# Designing a nanobody against a DUF1905 domain-containing protein

A binder for this site has to solve two chemical problems at once. The surface, a mostly helical region of a DUF1905 domain-containing protein from Bacteroidota, sets greasy isoleucine and leucine side chains beside negatively charged glutamates. Burying hydrocarbon is generally favorable, whereas stripping water from a carboxylate is costly unless a polar partner takes its place.

The target sequence: MEYLAKDEILELKYEHGKGAWTYHIQIPNTKHIVGKWGSLKVSGTIDDYKIDSINLFTITGQDKLISINDKIRKAINKGGGDKVIVTLYLLTSKEQITEKEILETFKESGVLKAFKKLPDEEQKEIIGKIASTKSEEKQIKVILKFIDQLSKSND

The starting nanobody (VHH): QVQLVESGGGLVQAGGSLRLSCAASGRRIRLMTIGWFRQAPGKERESVAAIAWYDGSTHYADSVKGRFTISRDNSKNTVYLQMNSLKPEDTAVYYCAAGPLQPSTRLENFKYWGQGTQVTVSS

This is the structural model for those sequences.
């Protein structure tokens, strides 16, 4: 288990207009970490909130960051400028289903056009949900749920 | 990219058995349904059996239920069709094919095909 942070006090940052990254935590000493096939996942805790397989995002020339969504902020009752206790470890997991494979699967299943009609932010959320899932078996179950939803989206 | 290679066809007497194999290559197979189809001379290609790689769920054509069994071996990346109680009407070229993640038996949904293997059942 490779820790990126262990019981480390970090700031929950706010940056206006950054979409999914508006609220984020920058993880010290992570600038040079490189993942296979362009994707890095982490698990751990923020205060008492458990994090299960979320993206570690790369910003050119900077330490990596994690996005802190509204669910997490509500659970820890904190916002921008607040200090949080962070434990994160890098998932050195088995092969992950890639974004390319997800899109190919949507195409083969006849739902790619419906997926592409969604707002860009919603497309990113779907890909992120699938990518954040810990195991390939669970990823496939999530993909199947979205295929079913996309097939019925014109109701 | 998916490549499929069938084997195990041949000549057999009515009432006999054969086992067909479909060796699959490529990472995509885990996100697909694998099916066996057959085409007899002068007839349209038809679904025989299918298996979703993900959960192993199966489907069979009515004409083969109780006689044919489809299965997979994850370690060999291979799908099998065990054909028992063979009849002369089972004579056909048998094709292995790969299709979408959700189960399908519709021919037009399968994009990757093997070359086919002849099964001949003599009376």
């Amino acid at each position: 288990m490779e820790y990126l942070a262990k019981d480390e006090i970090l700031e929950l940052k706010y940056e206006h207009g950054k979409g999914a990254w508006t609220y984020h935590i920058q993880i010290p000493n992570t600038k040079h970490i490189v993942g296979k096939w362009g994707s890095l996942k982490v698990s751990g805790t923020i205060d008492d909130y458990k994090i299960d397989s979320i993206n570690l995002f790369t910003i050119t020339g900077q330490d990596k960051l994690i996005s802190i969504n509204d669910k997490i902020r509500k659970a820890i009752n904190k916002g921008g400028g607040d200090k949080v206790i962070v434990t994160l470890y890098l998932l050195t997991s088995k092969e992950q289903i890639t974004e390319k494979e997800i899109l190919e699967t949507f195409k083969e299943s006849g739902v790619l056009k419906a997926f592409k009609k969604l707002p860009d932010e919603e497309q990113k959320e779907i890909i992120g949900k699938i990518a954040s899932t810990k195991s390939e078996e669970k990823q496939i179950k999530v993909i199947l749920k979205f295929i079913d939803q996309l097939s019925k989206s014109n109701d | 990219q998916v490549q499929l290679v069938e084997s195990g066809g041949g000549l057999v007497q009515a009432g006999g058995s054969l086992r067909l194999s479909c060796a699959a290559s490529g990472r995509r197979i885990r996100l697909m349904t694998i099916g066996w189809f057959r085409q007899a001379p002068g007839k349209e290609r038809e679904s025989v059996a299918a298996i979703a790689w993900y959960d192993g769920s199966t489907h069979y054509a009515d004409s083969v239920k109780g006689r044919f069994t489809i299965s997979r071996d994850n370690s060999k990346n291979t799908v099998y069709l065990q054909m028992n109680s063979l009849k002369p009407e089972d004579t056909a070229v048998y094709y292995c094919a790969a299709g979408p993640l959700q189960p399908s038996t519709r021919l037009e949904n399968f994009k990757y095909w093997g070359q086919g293997t002849q099964v001949t059942v003599s009376s």

Every structure and binding effect described here comes from computation rather than experiment. Residues are numbered sequentially along each chain, not by an antibody scheme.

The starting binder uses all three of its binding loops, or CDRs. In CDR1, Arg28 forms salt bridges with target Glu104 and Glu108, Arg30 pairs with target Glu136, and Leu31 rests against target Ile97, Glu101 and Ile140. In CDR2, Tyr54 covers target Ile140 and Leu144. In CDR3, Leu101 nestles among target Thr105, Ile140, Ile143 and Leu144, while Gln102 hydrogen-bonds to target Ser109. Each design is made from, and compared with, the template: the best design so far, initially this nanobody.

1. Leu31Ser/Tyr54Asn/Pro100Ala scores far below the template. Small polar side chains replace binder Leu31 and Tyr54, which both cover target Ile140, while CDR3 loses a proline that only grazes the target. Lost hydrophobic burial is a plausible cause, but no reliable bound structure emerges to show it.

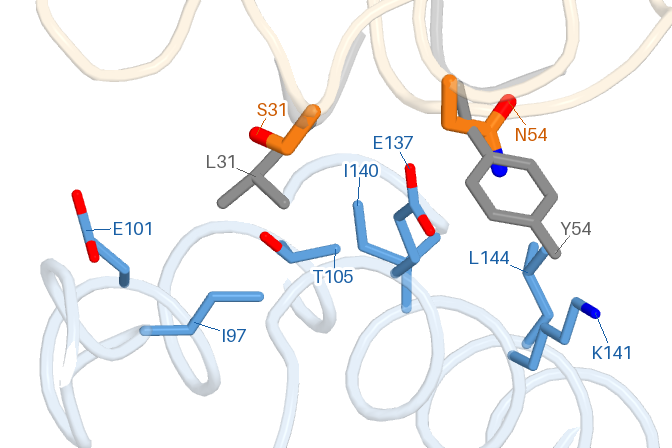
Leu31Ser and Tyr54Asn overlaid on the template's pose near target Ile97, Ile140 and Leu144, with old side chains gray, new ones orange and target residues blue. Here and below, any dashes link polar atoms that lie close in one sampled model; the text goes by what most predictions agree on, which may be fewer bonds.

2. With Arg30Tyr/Leu31Phe/Tyr54Val, predicted affinity falls sharply. Tyrosine cannot reproduce the salt bridge from binder Arg30 to target Glu136. The other swaps are hydrophobic but change the shapes presented to target Ile140. The complex cannot be modelled with confidence, so a poor fit is only a possibility.

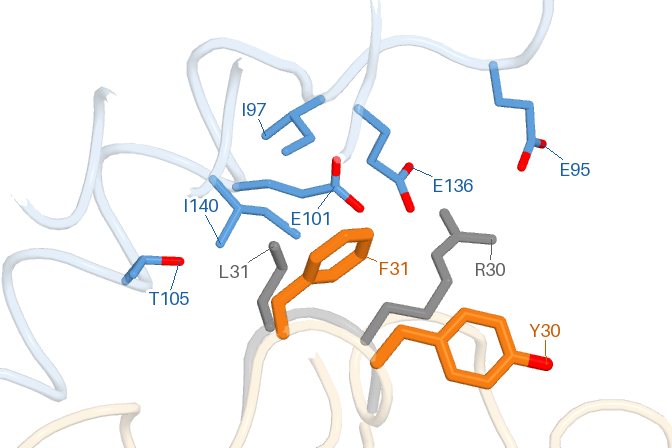
Leu31Phe and Arg30Tyr overlaid on the template's pose near target Ile97, Glu136 and Ile140.

3. Tyr54Ser/Pro103Leu/Asn109Asp is predicted to be deleterious. Binder Ser54 still meets target Ile140 but no longer reaches Leu144, suggesting that the ring is useful for spanning them. Neither swapped CDR3 position has a lasting contact. Elsewhere, binder Leu31 leaves target Ile97, and binder Gln102 loses its hydrogen bond.

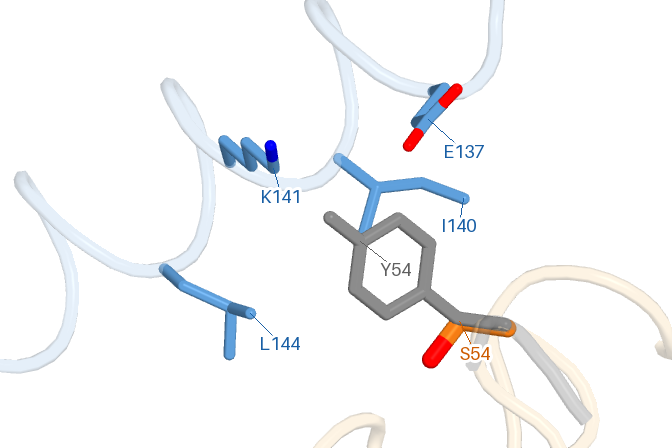
Tyr54Ser beside target Ile140, Lys141 and Leu144.

4. Arg30Lys/Leu31Ile/Leu101His scores below the template. Binder Lys30 preserves the salt bridge to target Glu136, and binder Ile31 trades target Ile97 and Glu101 for Thr105. Binder His101 retains only target Leu144 among the leucine's partners. A polar imidazole probably suits this greasy patch less well, although that swap is not isolated.

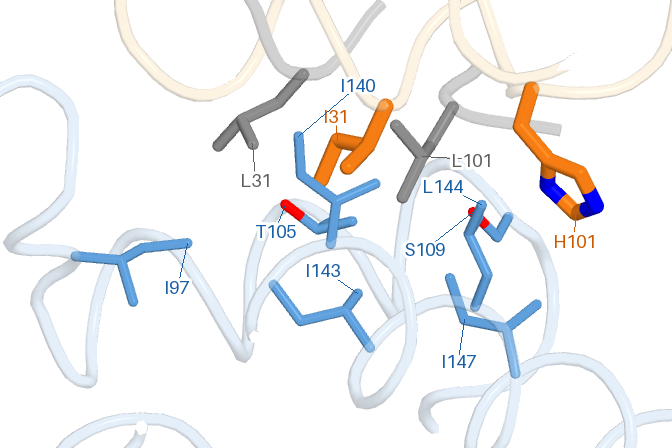
Leu101His and Leu31Ile with target Ile97, Thr105, Ile140 and Leu144.

5. Tyr54Phe/Thr105His/Asn109Glu is predicted to be neutral, and the template stays. Binder Phe54 covers target Ile140 and Leu144 as tyrosine does, which suggests that the hydroxyl adds little here. The swapped CDR3 residues make no consistent contact before or after.

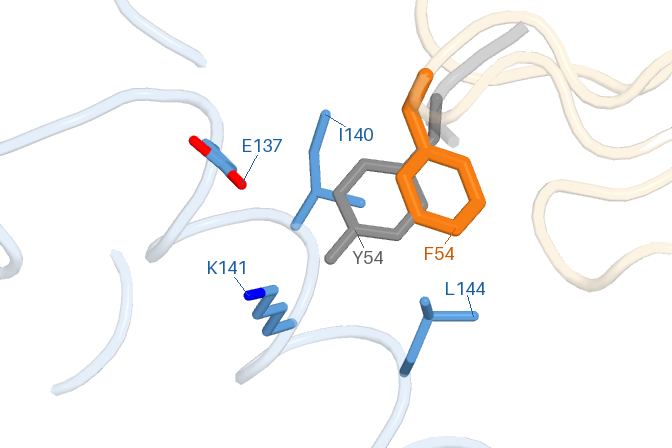
Tyr54Phe beside target Ile140, Lys141 and Leu144.

6. Predicted affinity falls steeply with Tyr54Arg/Leu101Thr/Tyr112Asp. The binder's cover for target Ile140 and Leu144 becomes charged at position 54 and smaller and more polar at 101. In CDR3, aspartate replaces a tyrosine that brushes target Glu108 and might repel that carboxylate. Without a dependable pose, these remain chemical inferences.

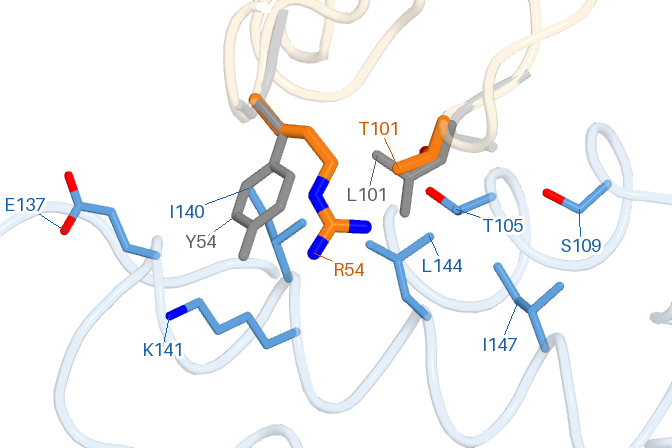
Leu101Thr and Tyr54Arg overlaid on the template's pose near target Thr105, Ile140 and Leu144.

7. Arg30Ser/Leu31Gln/Pro100Ser is predicted to be strongly deleterious. CDR1 gives up the charge that pairs with target Glu136 and puts an amide where leucine meets target Ile97 and Ile140. Removing the proline may also loosen CDR3. The binder's placement is too uncertain to describe new contacts.

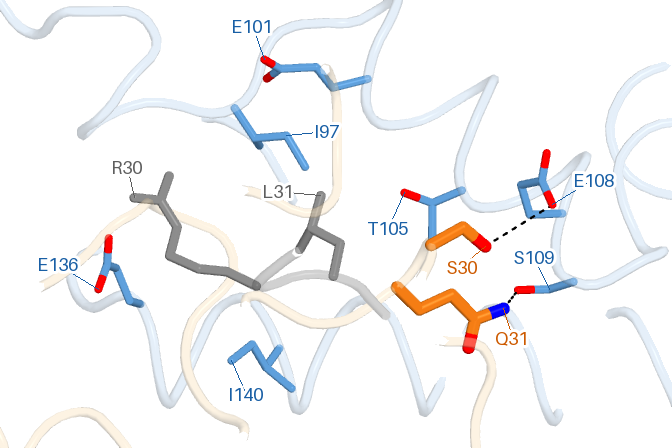
Leu31Gln and Arg30Ser with target Ile97, Glu136 and Ile140.

8. Arg28Tyr/Arg30Met/Leu101Phe scores far below the template. Neutral residues replace the arginines that pair with target Glu104, Glu108 and Glu136, and a rigid ring replaces binder Leu101. No trustworthy pose results, but added hydrophobic bulk seems a poor exchange for complementary charge.

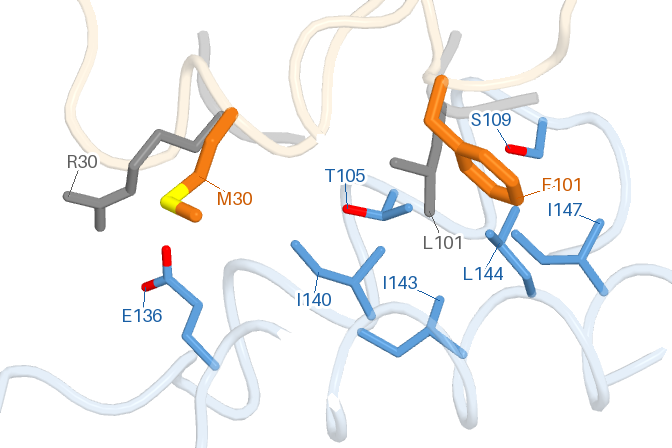
Leu101Phe and Arg30Met overlaid on the template's pose near target Glu136, Ile140 and Leu144.

9. For Tyr54Val/Leu101Trp/Gln102Leu, predicted affinity falls. The binder's side chains over target Ile140 and Leu144 shrink at position 54 and swell at 101, and leucine cannot supply glutamine's side-chain hydrogen bond to target Ser109. The new geometry is unresolved, though the outcome suggests that greasiness alone is insufficient.

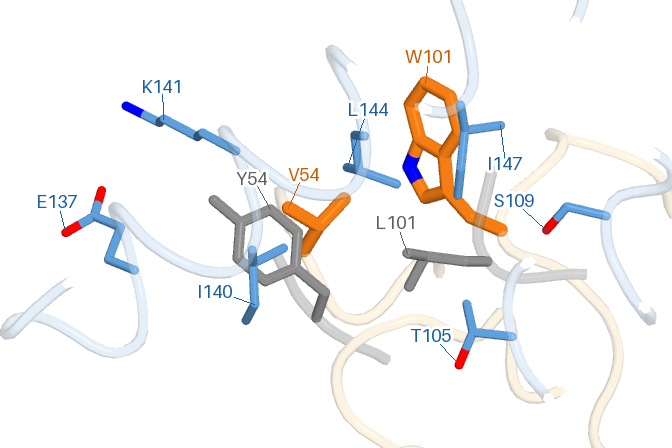
Leu101Trp and Tyr54Val with target Thr105, Ile140 and Leu144.

10. Ala52Ser/Trp53Tyr/Gln102Leu scores below the template. Binder Ala52 and Trp53, in CDR2, have no persistent target contact, whereas binder Gln102 bonds to target Ser109. Either losing that glutamine or reshaping CDR2 could be responsible, and the modelled complex is too uncertain to distinguish them.

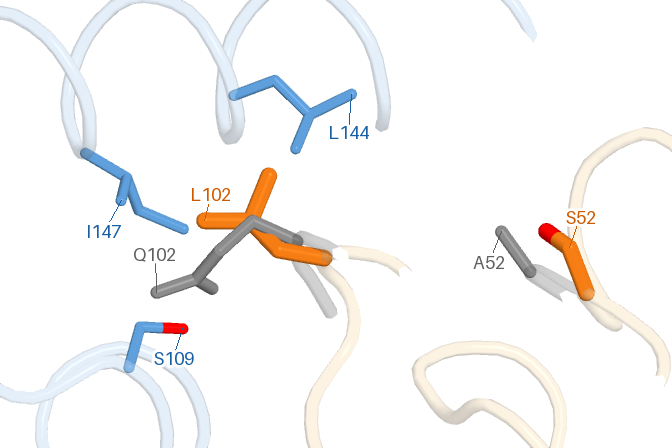
Gln102Leu and Ala52Ser with target Ser109, Leu144 and Ile147.

11. With Trp53Gly/Leu107Glu/Lys111His, predicted affinity rises, and this design becomes the template. None of the replaced residues holds the target steadily, and among the new ones only His111, in CDR3, grazes target Glu108. The pose shifts, however. Binder Arg28 leaves target Glu104 and Glu108 to pair with Glu101, lie against Ile97 and hydrogen-bond to the Gln96 backbone, while binder Leu101 loses target Ile143. The benefit may come from this reseating, though no single swap can be credited.

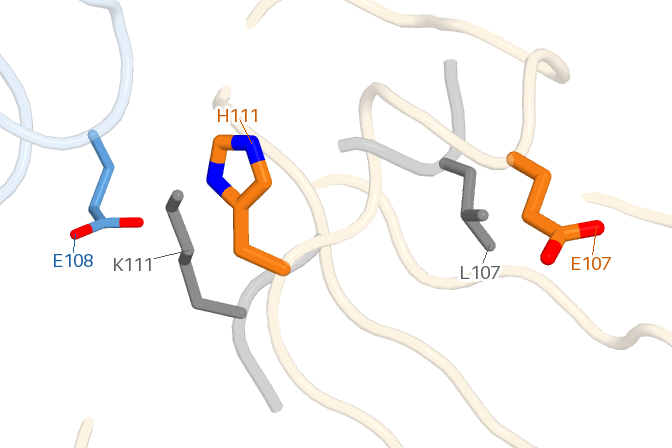
Lys111His and Leu107Glu with target Glu108.

12. Leu31Ile/Tyr54Phe/Tyr112Leu scores far below the new template. In the shifted pose, binder Tyr112 leans on target Glu108 and hydrogen-bonds to it; leucine does neither. Binder Ile31 keeps target Glu101 and Ile140, while binder Phe54 keeps target Ile140 and Leu144 but loses Lys141. The tolerance of Tyr54Phe in design 5 points toward the other swaps, although the pose has since changed.

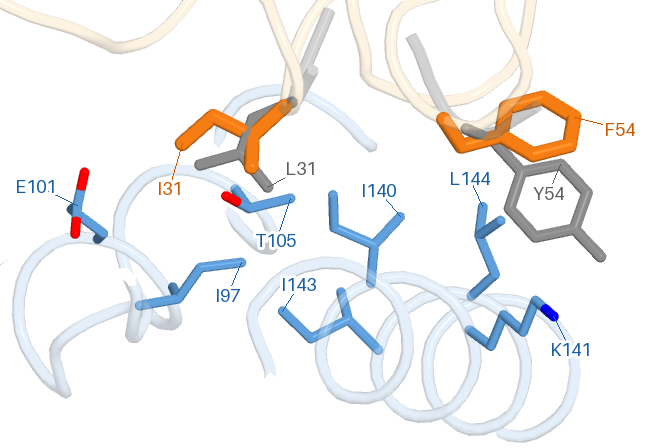
Leu31Ile and Tyr54Phe with target Glu101, Ile140, Lys141 and Leu144.

13. Arg27Lys/Arg28Lys/Tyr112Trp is predicted to be strongly deleterious. In the template, binder Arg28 engages the backbone of target Glu95 and Gln96 and the carboxylates of Glu101 and Glu136. Lysine keeps Gln96 and Glu101 but loses the others, plausibly because its amine cannot bridge as widely as a guanidinium group. Also in CDR1, Lys27 preserves a salt bridge to target Glu108 and adds a hydrogen bond to target Thr105. Binder Trp112 still touches target Glu108 but lacks tyrosine's hydrogen bond to it.

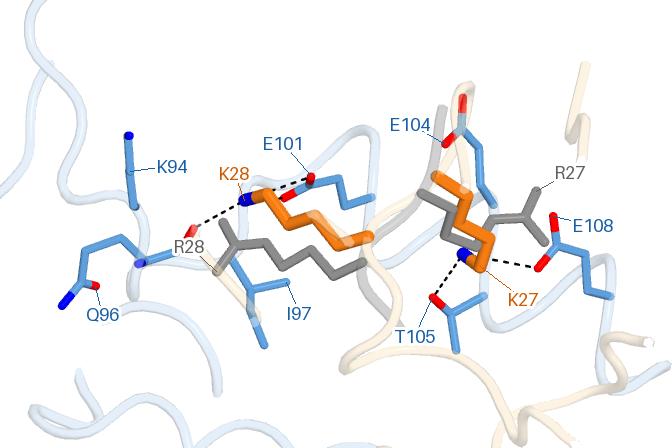
Arg28Lys and Arg27Lys with target Gln96, Glu101, Thr105 and Glu108.

14. Predicted affinity falls a long way with Arg28Tyr/Arg30Leu/Leu101Tyr. The binder loses the charges facing target Glu101 and Glu136 and puts a larger, hydroxyl-bearing ring where leucine meets target Thr105, Ile140 and Leu144. No convincing pose is found, but the chemistry and outcome echo design 8.

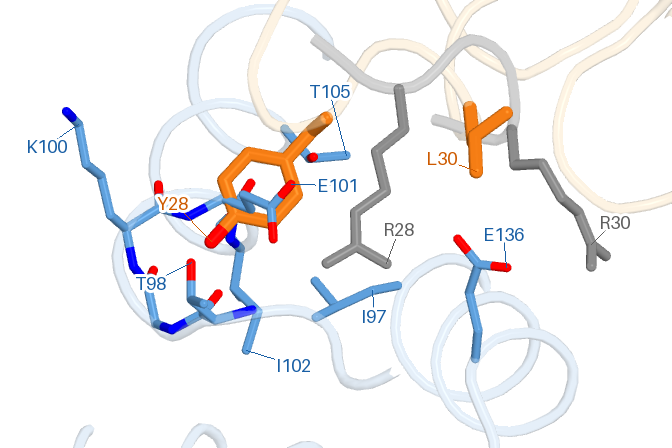
Arg28Tyr and Arg30Leu overlaid on the template's pose near target Ile97, Glu101 and Glu136.

15. Leu101Ala/Gln102Tyr/Tyr112His scores far below the template. Binder Ala101 gains a backbone hydrogen bond to target Ser109 but gives up the packing against Thr105, Ile140 and Leu144, probably leaving that patch poorly covered. Binder Tyr102 touches target Ser109 without bonding to it, and binder His112 only skims target Glu108. The salt bridge from binder Arg30 to target Glu136 also disappears.

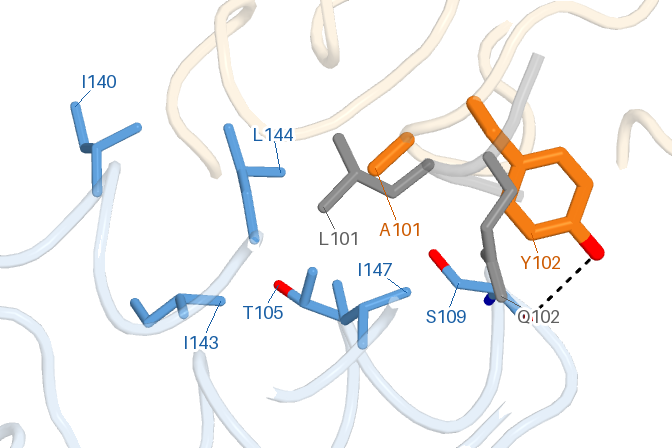
Leu101Ala and Gln102Tyr with target Thr105, Ser109, Ile140 and Leu144.

16. Leu31Tyr/Tyr54Phe/Pro100Leu is predicted to be highly deleterious. Tyrosine may be too bulky for the space binder Leu31 occupies against target Glu101 and Ile140, and replacing binder Pro100 could alter how the loop presents its neighbor Leu101. The model offers no reliable arrangement in which to check either idea.

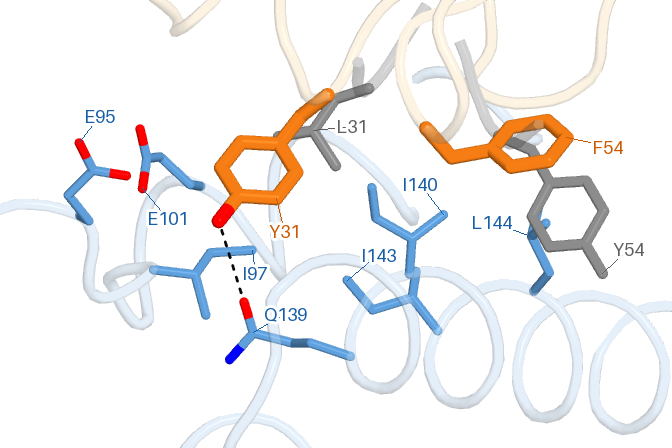
Leu31Tyr and Tyr54Phe with target Ile97, Glu101, Ile140 and Leu144.

17. Ile29Leu/Pro103Leu/Ser104Thr scores above the template and replaces it. These CDR1 and CDR3 positions make no sustained target contact before or after, so the effect is presumably indirect. Binder Arg27 gains a salt bridge to target Glu104, and binder Gln102 settles against target Leu144. Meanwhile, binder Arg30 loses its packing with target Glu137 and Ile140, and binder Tyr112 loses its hydrogen bond to target Glu108, so that bond appears dispensable here. Pro103Leu also occurs in design 3, a reminder that a group's outcome is no verdict on each member.

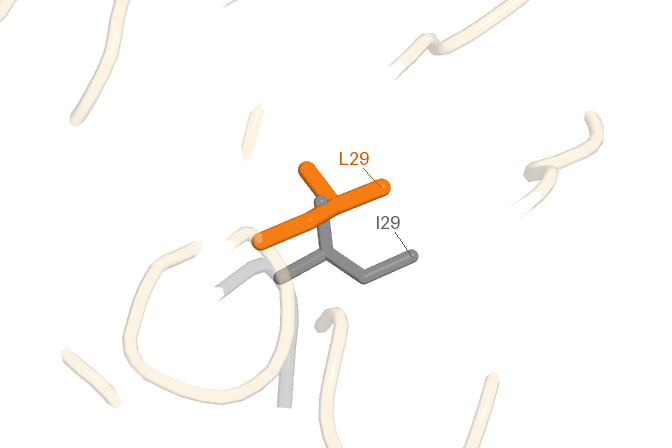
Ile29Leu, with no target residue close enough to be drawn.

18. With Ile34Met/Gln102Leu/Glu107Pro, predicted affinity falls sharply. Binder Leu102 meets target Leu144 as glutamine does, binder positions 34 and 107 remain without steady contacts, and binder Arg27 adds packing against target Glu108. The contacts do not explain this result.

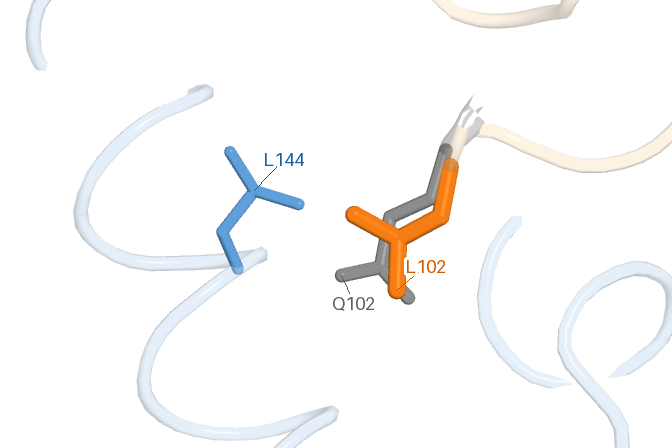
Gln102Leu beside target Leu144, with the template overlaid on the new pose.

The best design overall is design 17, which carries Ile29Leu/Trp53Gly/Pro103Leu/Ser104Thr/Leu107Glu/Lys111His. It scores far above the starting nanobody, and its interface is predicted with moderate confidence.

Its sequence: QVQLVESGGGLVQAGGSLRLSCAASGRRLRLMTIGWFRQAPGKERESVAAIAGYDGSTHYADSVKGRFTISRDNSKNTVYLQMNSLKPEDTAVYYCAAGPLQLTTREENFHYWGQGTQVTVSS

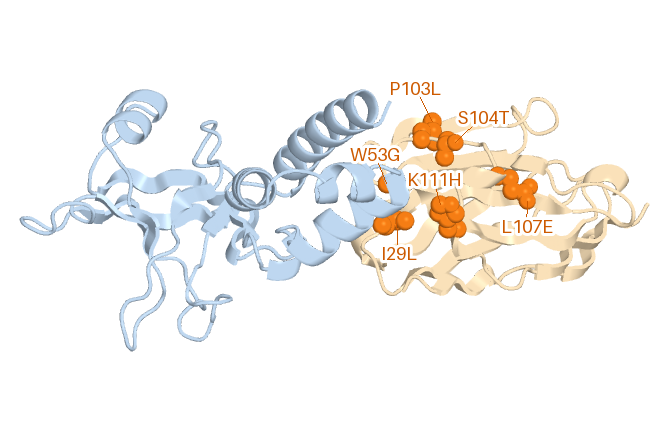
The whole final complex, with the target pale blue, the binder pale orange and side chains that differ from the start as orange spheres.

Against this target, the predictions favor positive charge in CDR1. Binder Arg27 pairs with target Glu104, and binder Arg30 with target Glu136. Binder Arg28 bridges target Glu101 and Glu136 while hydrogen-bonding to the backbone of Lys94, Glu95 and Gln96, a role that seems to call for arginine's shape as well as its charge. In CDR3, His111 supplies a hydrogen bond to target Glu108.

Over the hydrophobic patch around target Ile140 and Leu144, the predictions favor leucines at binder positions 31 and 101, an aromatic ring at 54 and glutamine alongside at 102. Every design that replaces binder Arg28, Arg30, Leu31, Pro100, Leu101, Gln102 or Tyr112 scores lower, although always with other swaps present. The changes to avoid appear to be neutralizing the arginines and making the hydrophobic contacts smaller, bulkier or more polar. The predicted gains come from keeping those contact residues and varying nearby loop positions that scarcely touch the target.